# Reading the interface of a minibinder for DNA polymerase III subunit chi

The starting design is a 71-residue minibinder that lays two helices against bacterial DNA polymerase III subunit chi, mostly across its loops.

Target sequence: MTRISFFHGANDRLHAAAQWVAEAHRKSTPVLIYTPREEHAETLDRLLWTQTSLGFTPHCRTNAALAAETPVLITTQLDAPTDKRTLVNLSDDIPAGFDRFSHIVEIISLSNEVRLPGRDRFRFYREQGCSIESHDISKNA

Starting design: NSWKNQNKVLALIARRLKKEWFAEGYSPEEVYARGLVAYLQANRILNAKKARGEPFKSIEEEADEVLRRIQ

Backbone model:
């Protein structure tokens, strides 16, 4: 059954996602990042290269030549198979095929544009019987 | 002295290359693109050494050896 982790109260959704993914990479956890807006994918790409001054999080797009070997992938679509078992959801929707992942990470910023759809997803996951953990990260920023 | 430290070797390699490329005047975009390729090349070299049964030396020694091969 898919485990769900909600991180709510983020000041900036993309910065919080990049921080979480960099930590996951340090723990050797491969990650797929789903963000359907191309401008957000471009921002996340830059954050993952620059957020840690002493290193970087190796990543590329799912359609890049190096994708099969790369531990962190960014996609704007969830229509293809993936061997990544951890998904970071940066959309407003239930990720297509959500139950193929062992772990879904939901990052929720303070804006109603993100919060209200996030509440709908929380209810959906609960109705599916998923194990859900919630974390308030408003004080971490 | 263990292959479970492989990610630490890769991090050291990336940090050294990033520092060198910025000092040489490469743009951030060039550093990032080169960094991904170098990371994957380094990982292939370390995986091959592990598969051959080579003993893990130290984080610094393994990083030095890989850097010589990549550069």
């Amino acid at each position: 059954m898919t485990r769900i982790s909600f991180f709510h109260g983020a000041n900036d959704r993309l910065h919080a996602a990049a921080q979480w993914v960099a930590e996951a990479h340090r723990k050797s956890t491969p990650v797929l990042i789903y963000t359907p807006r191309e401008e957000h994918a471009e921002t996340l790409d830059r954050l993952l290269w620059t957020q840690t001054s002493l290193g970087f999080t190796p990543h590329c797009r799912t359609n890049a030549a190096l994708a099969a070997e790369t531990p962190v992938l960014i996609t704007t679509q969830l229509d293809a198979p993936t061997d990544k078992r951890t998904l970071v959801n940066l959309s407003d929707d239930i990720p297509a095929g959500f139950d193929r992942f062992s772990h879904i990470v939901e990052i929720i910023s303070l804006s109603n544009e993100v919060r209200l759809p996030g509440r709908d997803r929380f209810r959906f996951y609960r109705e599916q019987g998923c194990s859900i953990e919630s974390h308030d990260i408003s004080k971490n920023a | 002295n263990s292959w479970k430290n492989q990610n630490k070797v890769l991090a050291l390699i990336a940090r050294r290359l990033k520092k060198e490329w910025f000092a040489e005047g490469y743009s951030p975009e060039e550093v990032y693109a080169r960094g991904l390729v170098a990371y994957l090349q380094a990982n292939r070299i370390l995986n091959a050494k592990k598969a051959r049964g080579e003993p893990f030396k130290s984080i610094e020694e393994e990083a030095d050896e890989v850097l010589r091969r990549i550069q």

On the binder's first helix, Ala14 rests on target Phe56, while Asn7 and Lys18 make hydrogen bonds. On the second, Tyr32, Leu36, Tyr39 and Leu40 cover a largely nonpolar surface that includes target Trp49, Pro58, Leu66 and Pro71. Binder Glu29 and Arg44 form salt bridges with target Arg46 and Glu69, respectively.

All structures and binding effects here are computed, not measured, and may be mistaken. Each trial edits the running best, initially the starting design, and is compared with it.

## The surface around target Trp49, Phe56 and Pro58

What happens when A14Y+G35W puts an aromatic ring on each helix? The pair is predicted to diminish binding. Binder Ala14 and Gly35 both lie by target Phe56, the glycine only grazing it, and the variant cannot be placed reliably. The rings may crowd this spot, though neither is tested alone.

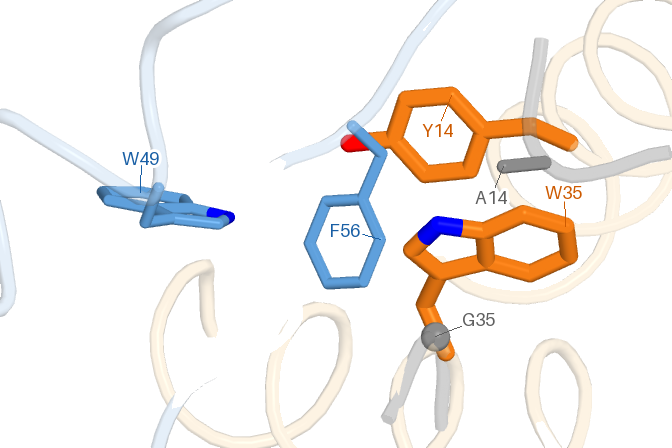
A14Y+G35W near target Trp49 and Phe56, with old side chains in gray, new ones in orange and target residues in blue. Throughout, dashed lines are the polar contacts of just the one model drawn; the text follows the consensus of the predictions, so the two can differ.

How does Y32R, a charge in place of a ring on the second helix, fare? Predicted binding is about the same, and the edit is not kept. Arginine still lies against target Trp49 and adds a salt bridge to Asp45, but binder Glu29 loses its bridge to target Arg46. The changes may offset each other.

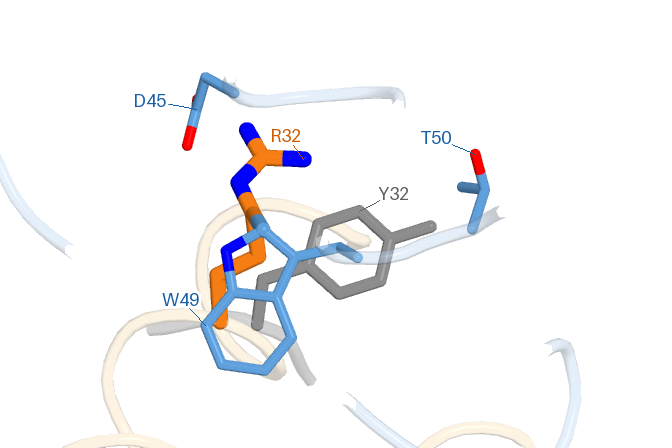
Y32R beside target Asp45, Trp49 and Thr50.

One turn along, what does L36Y do? It brings a large predicted loss. Binder Leu36 fits against target Pro58 and Leu66, whereas the tyrosine variant has no dependable binding geometry. A rigid ring with a polar tip probably suits this nonpolar space poorly.

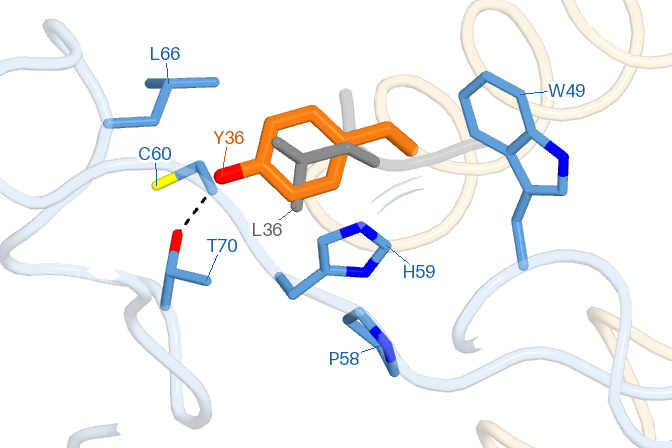
L36Y among target Trp49, Pro58, His59, Cys60, Leu66 and Thr70.

What about Y39V, further along the same helix? This variant underperforms in silico. Binder Tyr39 lies on target Pro58 and Pro71, and with valine the placement becomes uncertain. Aromatic rings stack well on prolines, and valine is likely too short to do that job.

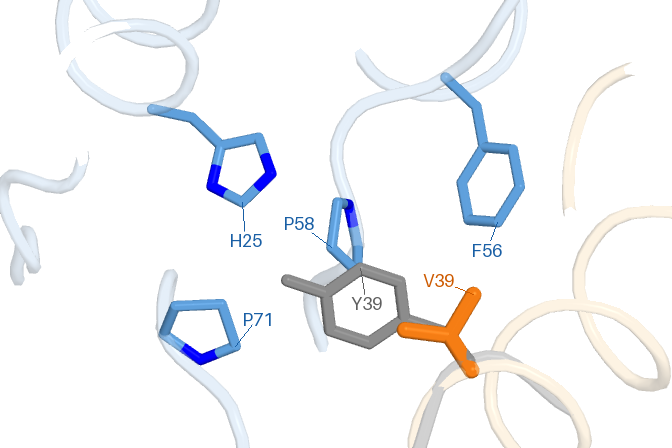
Y39V laid onto the earlier design's pose, with target His25, Phe56, Pro58 and Pro71.

How does A14I+L36V, enlarging one side chain and shrinking another, compare? It comes out roughly level in the predictions, so the starting design stays. Binder Ile14 reaches target Trp49 as well as Phe56, while Val36 gives up Pro58 and Leu66 and only brushes Trp49. The binder shifts, perhaps trading grip on its second helix for grip on its first.

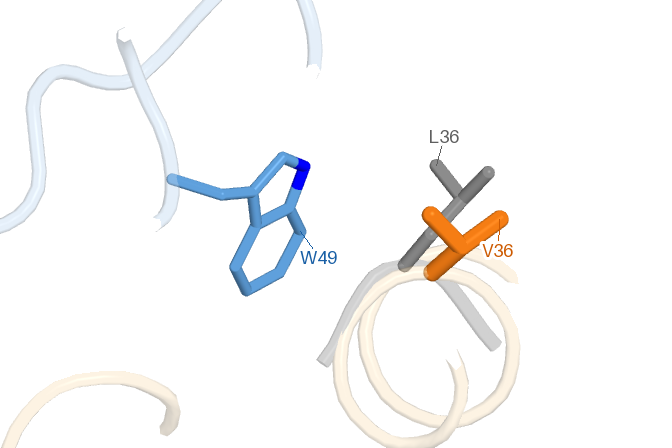
L36V near target Trp49, with the old binder laid onto the new pose.

What follows from Y32M+L36R, on neighboring turns of the second helix? Together they are expected to reduce affinity. The old residues cover target Trp49, Pro58 and Leu66, and the new ones yield no trustworthy complex. Burying a charge at binder position 36 is a plausible cost, but the trial does not separate the edits.

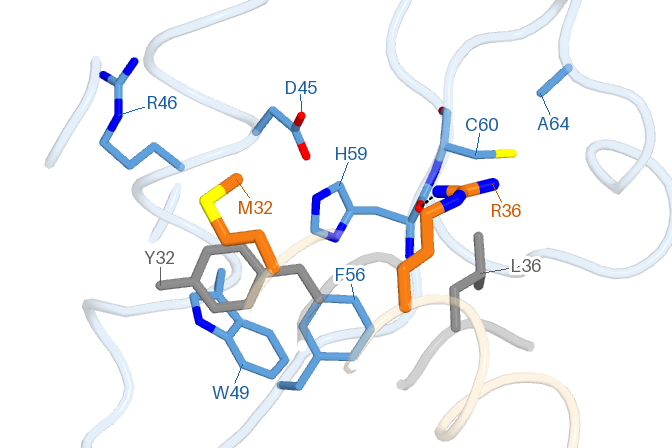
Y32M+L36R with nearby target residues, including Asp45, Trp49, Phe56 and His59.

## The target loops at Leu54 and Leu66

What is the effect of L40V, which shortens a second-helix side chain? It is predicted to boost binding greatly and becomes the running best. Valine touches target Leu66 and Glu69, just as leucine does. Elsewhere, binder Asn7 and Lys18 gain hydrogen bonds to the backbone of target His25 and Ser53, and Lys18 meets target Leu54, although binder Glu29 loses its salt bridge. The smaller side chain may let the first helix settle more closely.

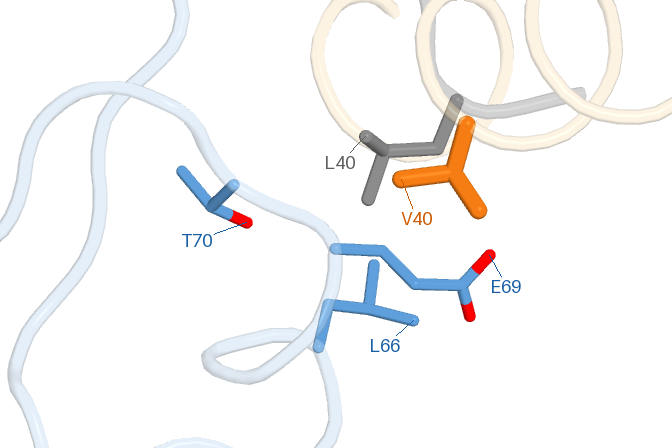
L40V against target Leu66, Glu69 and Thr70.

With Val40 in place, what does R44Y change? The result is a predicted loss. Binder Arg44 pairs with target Glu69, while tyrosine finds no lasting partner. The binder moves and loses its hydrogen bonds to target His25 and Ser53, suggesting that the charge pair helps hold it in register.

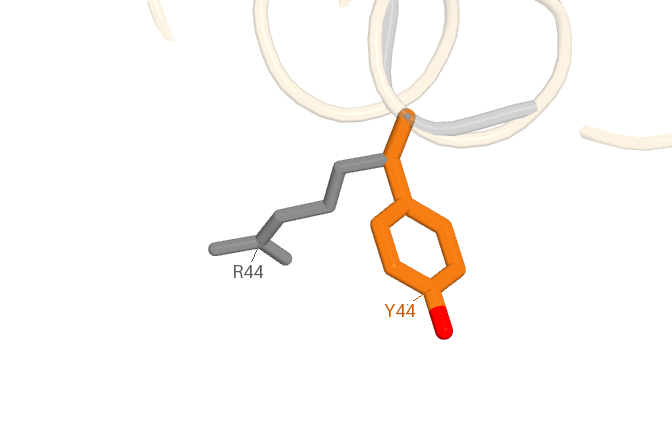
R44Y, with the old binder laid onto the new pose.

And if both helices change, in K19Y+R44Y? The pair underperforms badly in silico. Binder Tyr19 keeps the lysine's contact with target Leu54, but the bridge to Glu69 is again missing and the binder again shifts. Since R44Y alone costs less, K19Y seems to add a penalty that its own contact does not explain.

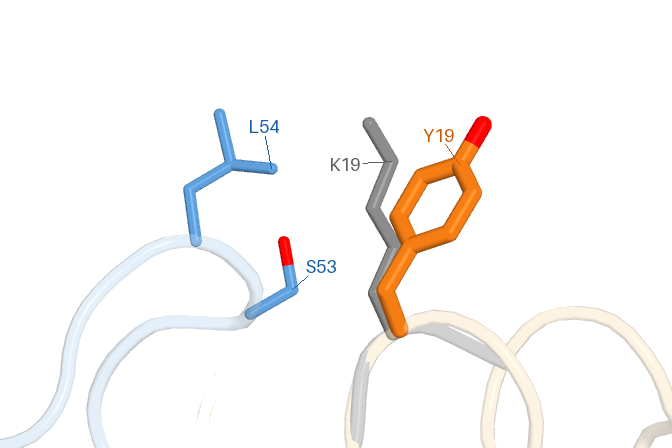
K19Y by target Ser53 and Leu54, with the old binder laid onto the new pose.

How does L36F, a ring with no hydroxyl, behave? It is expected to reduce affinity sharply. Binder Leu36 nestles against target Pro58, Cys60 and Leu66 in the running best, and phenylalanine leaves the docking unresolved. Taken with L36Y, this points to ring size or shape as the likely trouble.

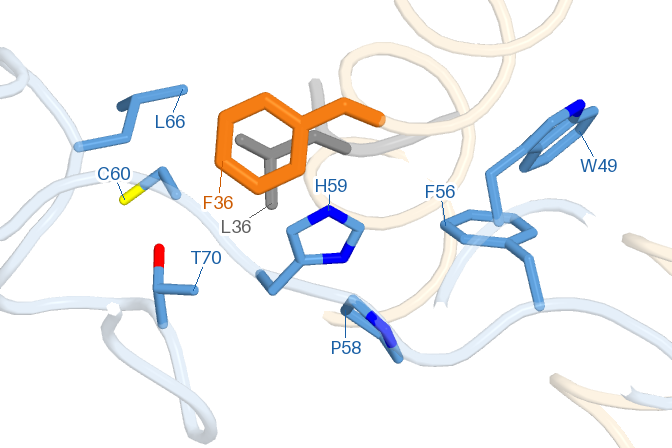
L36F with surrounding target residues, including Pro58, Cys60 and Leu66.

What comes of R44K, one positive side chain for another? It is predicted to diminish binding. Lysine keeps the salt bridge to target Glu69, yet binder Lys18 loses its hold on target Ser53 and Leu54. Charge alone seems insufficient, and arginine's longer reach or broader tip may matter.

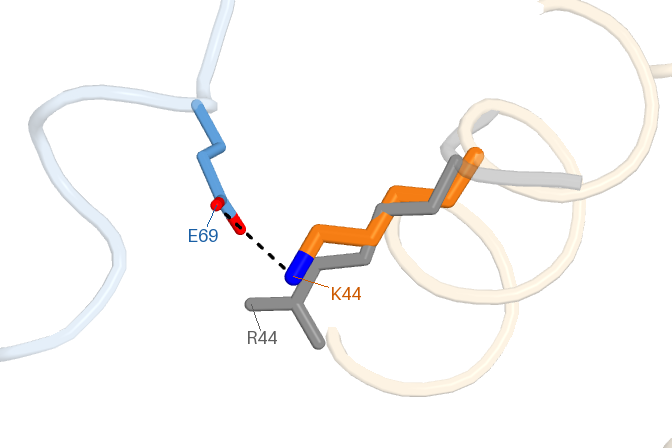
R44K next to target Glu69.

## The target's aromatic patch and its flanks

What happens when G35L adds a side chain midway along the second helix? The edit is expected to enhance affinity and is carried forward. Where glycine hardly reaches target Phe56, leucine presses against the ring. It probably fills a nonpolar gap, and it also favors a helix more than glycine does.

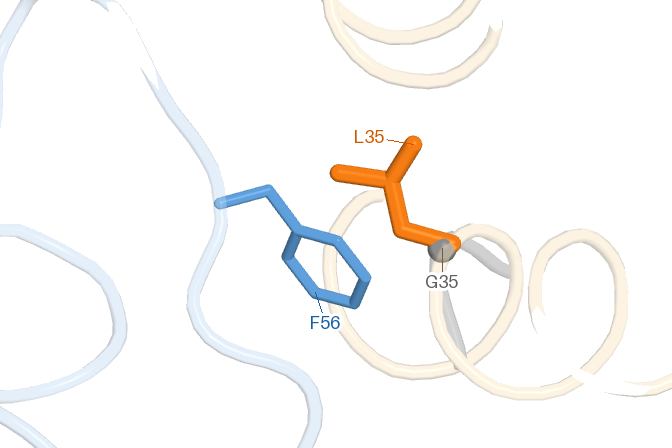
G35L beside target Phe56.

How does A14S+Y32R do on this background? It outperforms the running best in silico, and both edits are kept. Binder Ser14 stays on target Phe56 as alanine did. Arg32 preserves the contact with target Trp49 and adds a salt bridge to Asp45 and a hydrogen bond to His59, while binder Lys18, Phe22 and Val31 close around Trp49. Y32R alone made little difference earlier, so the gain could reflect the serine, the changed background or both.

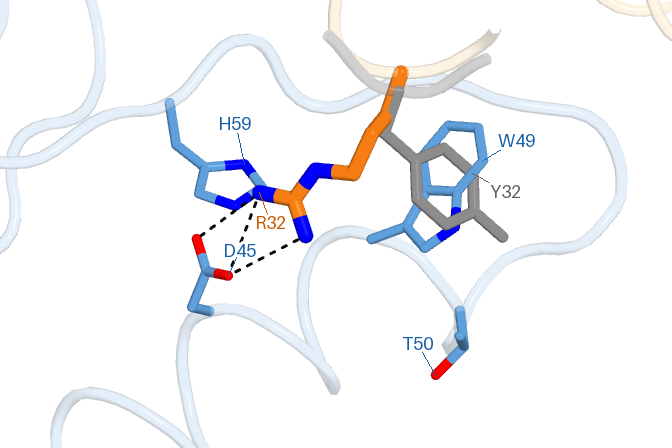
Y32R with target Asp45, Trp49, Thr50 and His59.

What does L35I, a swap between isomers, bring? It gives a predicted loss. Both side chains touch target Trp49 and Phe56, but with isoleucine, binder Asn7 and Arg32 lose their hydrogen bonds to target Ser28 and His59. Branching nearer the backbone may nudge the helices out of alignment.

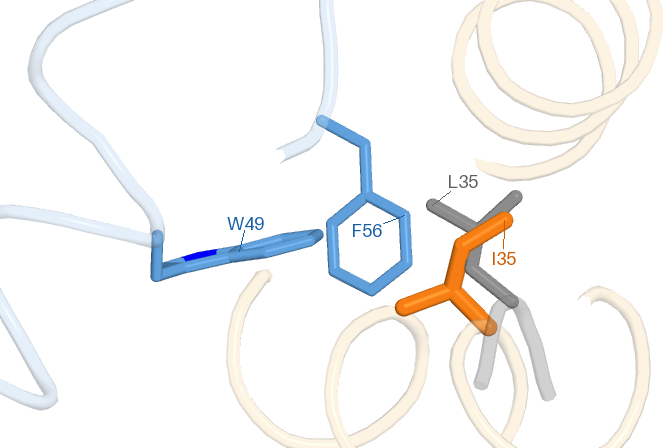
L35I against target Trp49 and Phe56.

Further along that helix, how does V40K fare? Predicted binding drops steeply. Binder Val40 sits against target Leu66 and Glu69, and the lysine variant finds no convincing placement. Despite the nearby negative charge, this position appears to need something compact and nonpolar.

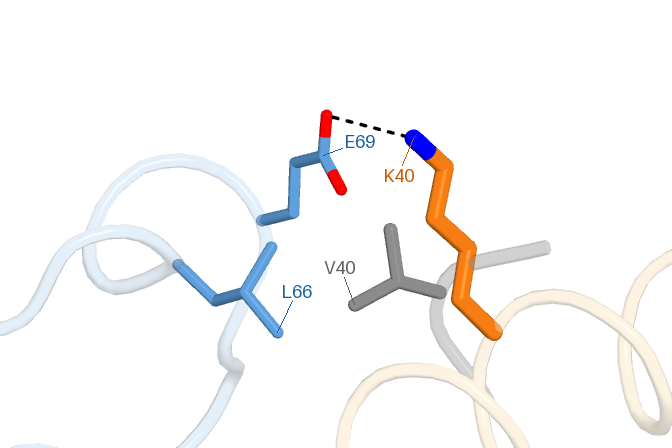
V40K near target Leu66 and Glu69.

What does L35G do now that Ser14 and Arg32 are present? It underperforms by a wide margin in silico. Leucine's packing against target Trp49 and Phe56 dwindles to a glancing touch on Phe56, and binder Arg32 loses target His59. This supports the idea that Leu35 steadies neighboring contacts as well as making its own.

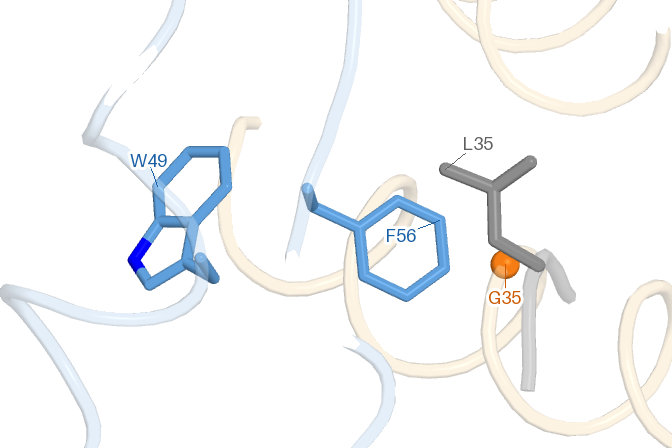
L35G by target Trp49 and Phe56.

And what of S14N+L35A, with one edit on each helix? The combination is expected to reduce affinity greatly. Binder Asn14 still meets target Phe56, but Ala35 retains only Trp49, and binder Leu36 comes away from target Pro58. Too little bulk at position 35 would agree with the glycine result, although asparagine may contribute.

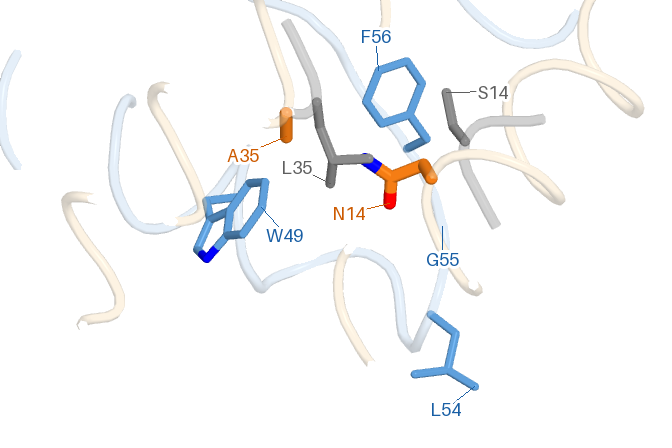
S14N+L35A with target Trp49, Leu54, Gly55 and Phe56.

## The whole interface

The best design overall carries A14S+Y32R+G35L+L40V. It is predicted to bind far better than the starting design, and its interface is modelled with confidence.

Final design: NSWKNQNKVLALISRRLKKEWFAEGYSPEEVRARLLVAYVQANRILNAKKARGEPFKSIEEEADEVLRRIQ

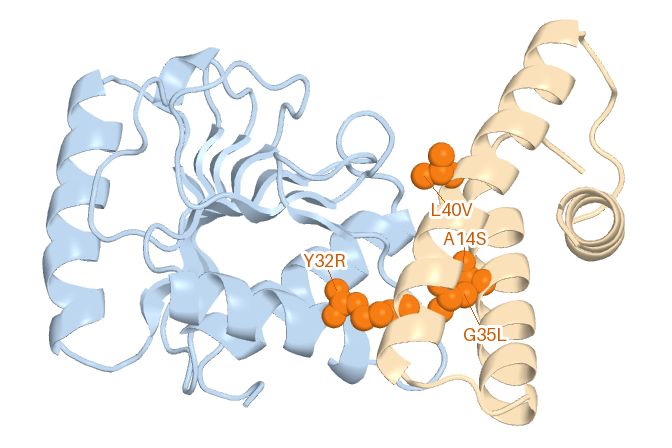
The final complex, with the target in pale blue, the binder in pale orange and side chains that differ from the start as orange spheres.

The predictions favor a closely fitted nonpolar center on the binder's second helix: Leu35 on target Trp49 and Phe56, Leu36 on Pro58 and Leu66, aromatic Tyr39 over Pro58 and Pro71, and compact Val40 by Leu66. Arginines flank this center, with binder Arg32 facing target Asp45 and Arg44 facing Glu69. On the first helix, the favored design keeps a small residue at position 14 against target Phe56, while binder Asn7 and Lys18 hydrogen-bond to the target's backbone.

The same predictions argue against aromatic rings at binder position 36, shrinking Tyr39 to valine, lysine at 40, and tyrosine or even lysine at 44. At position 35 they prefer leucine to both glycine and isoleucine, so this target appears to select for a side chain's shape as well as its size.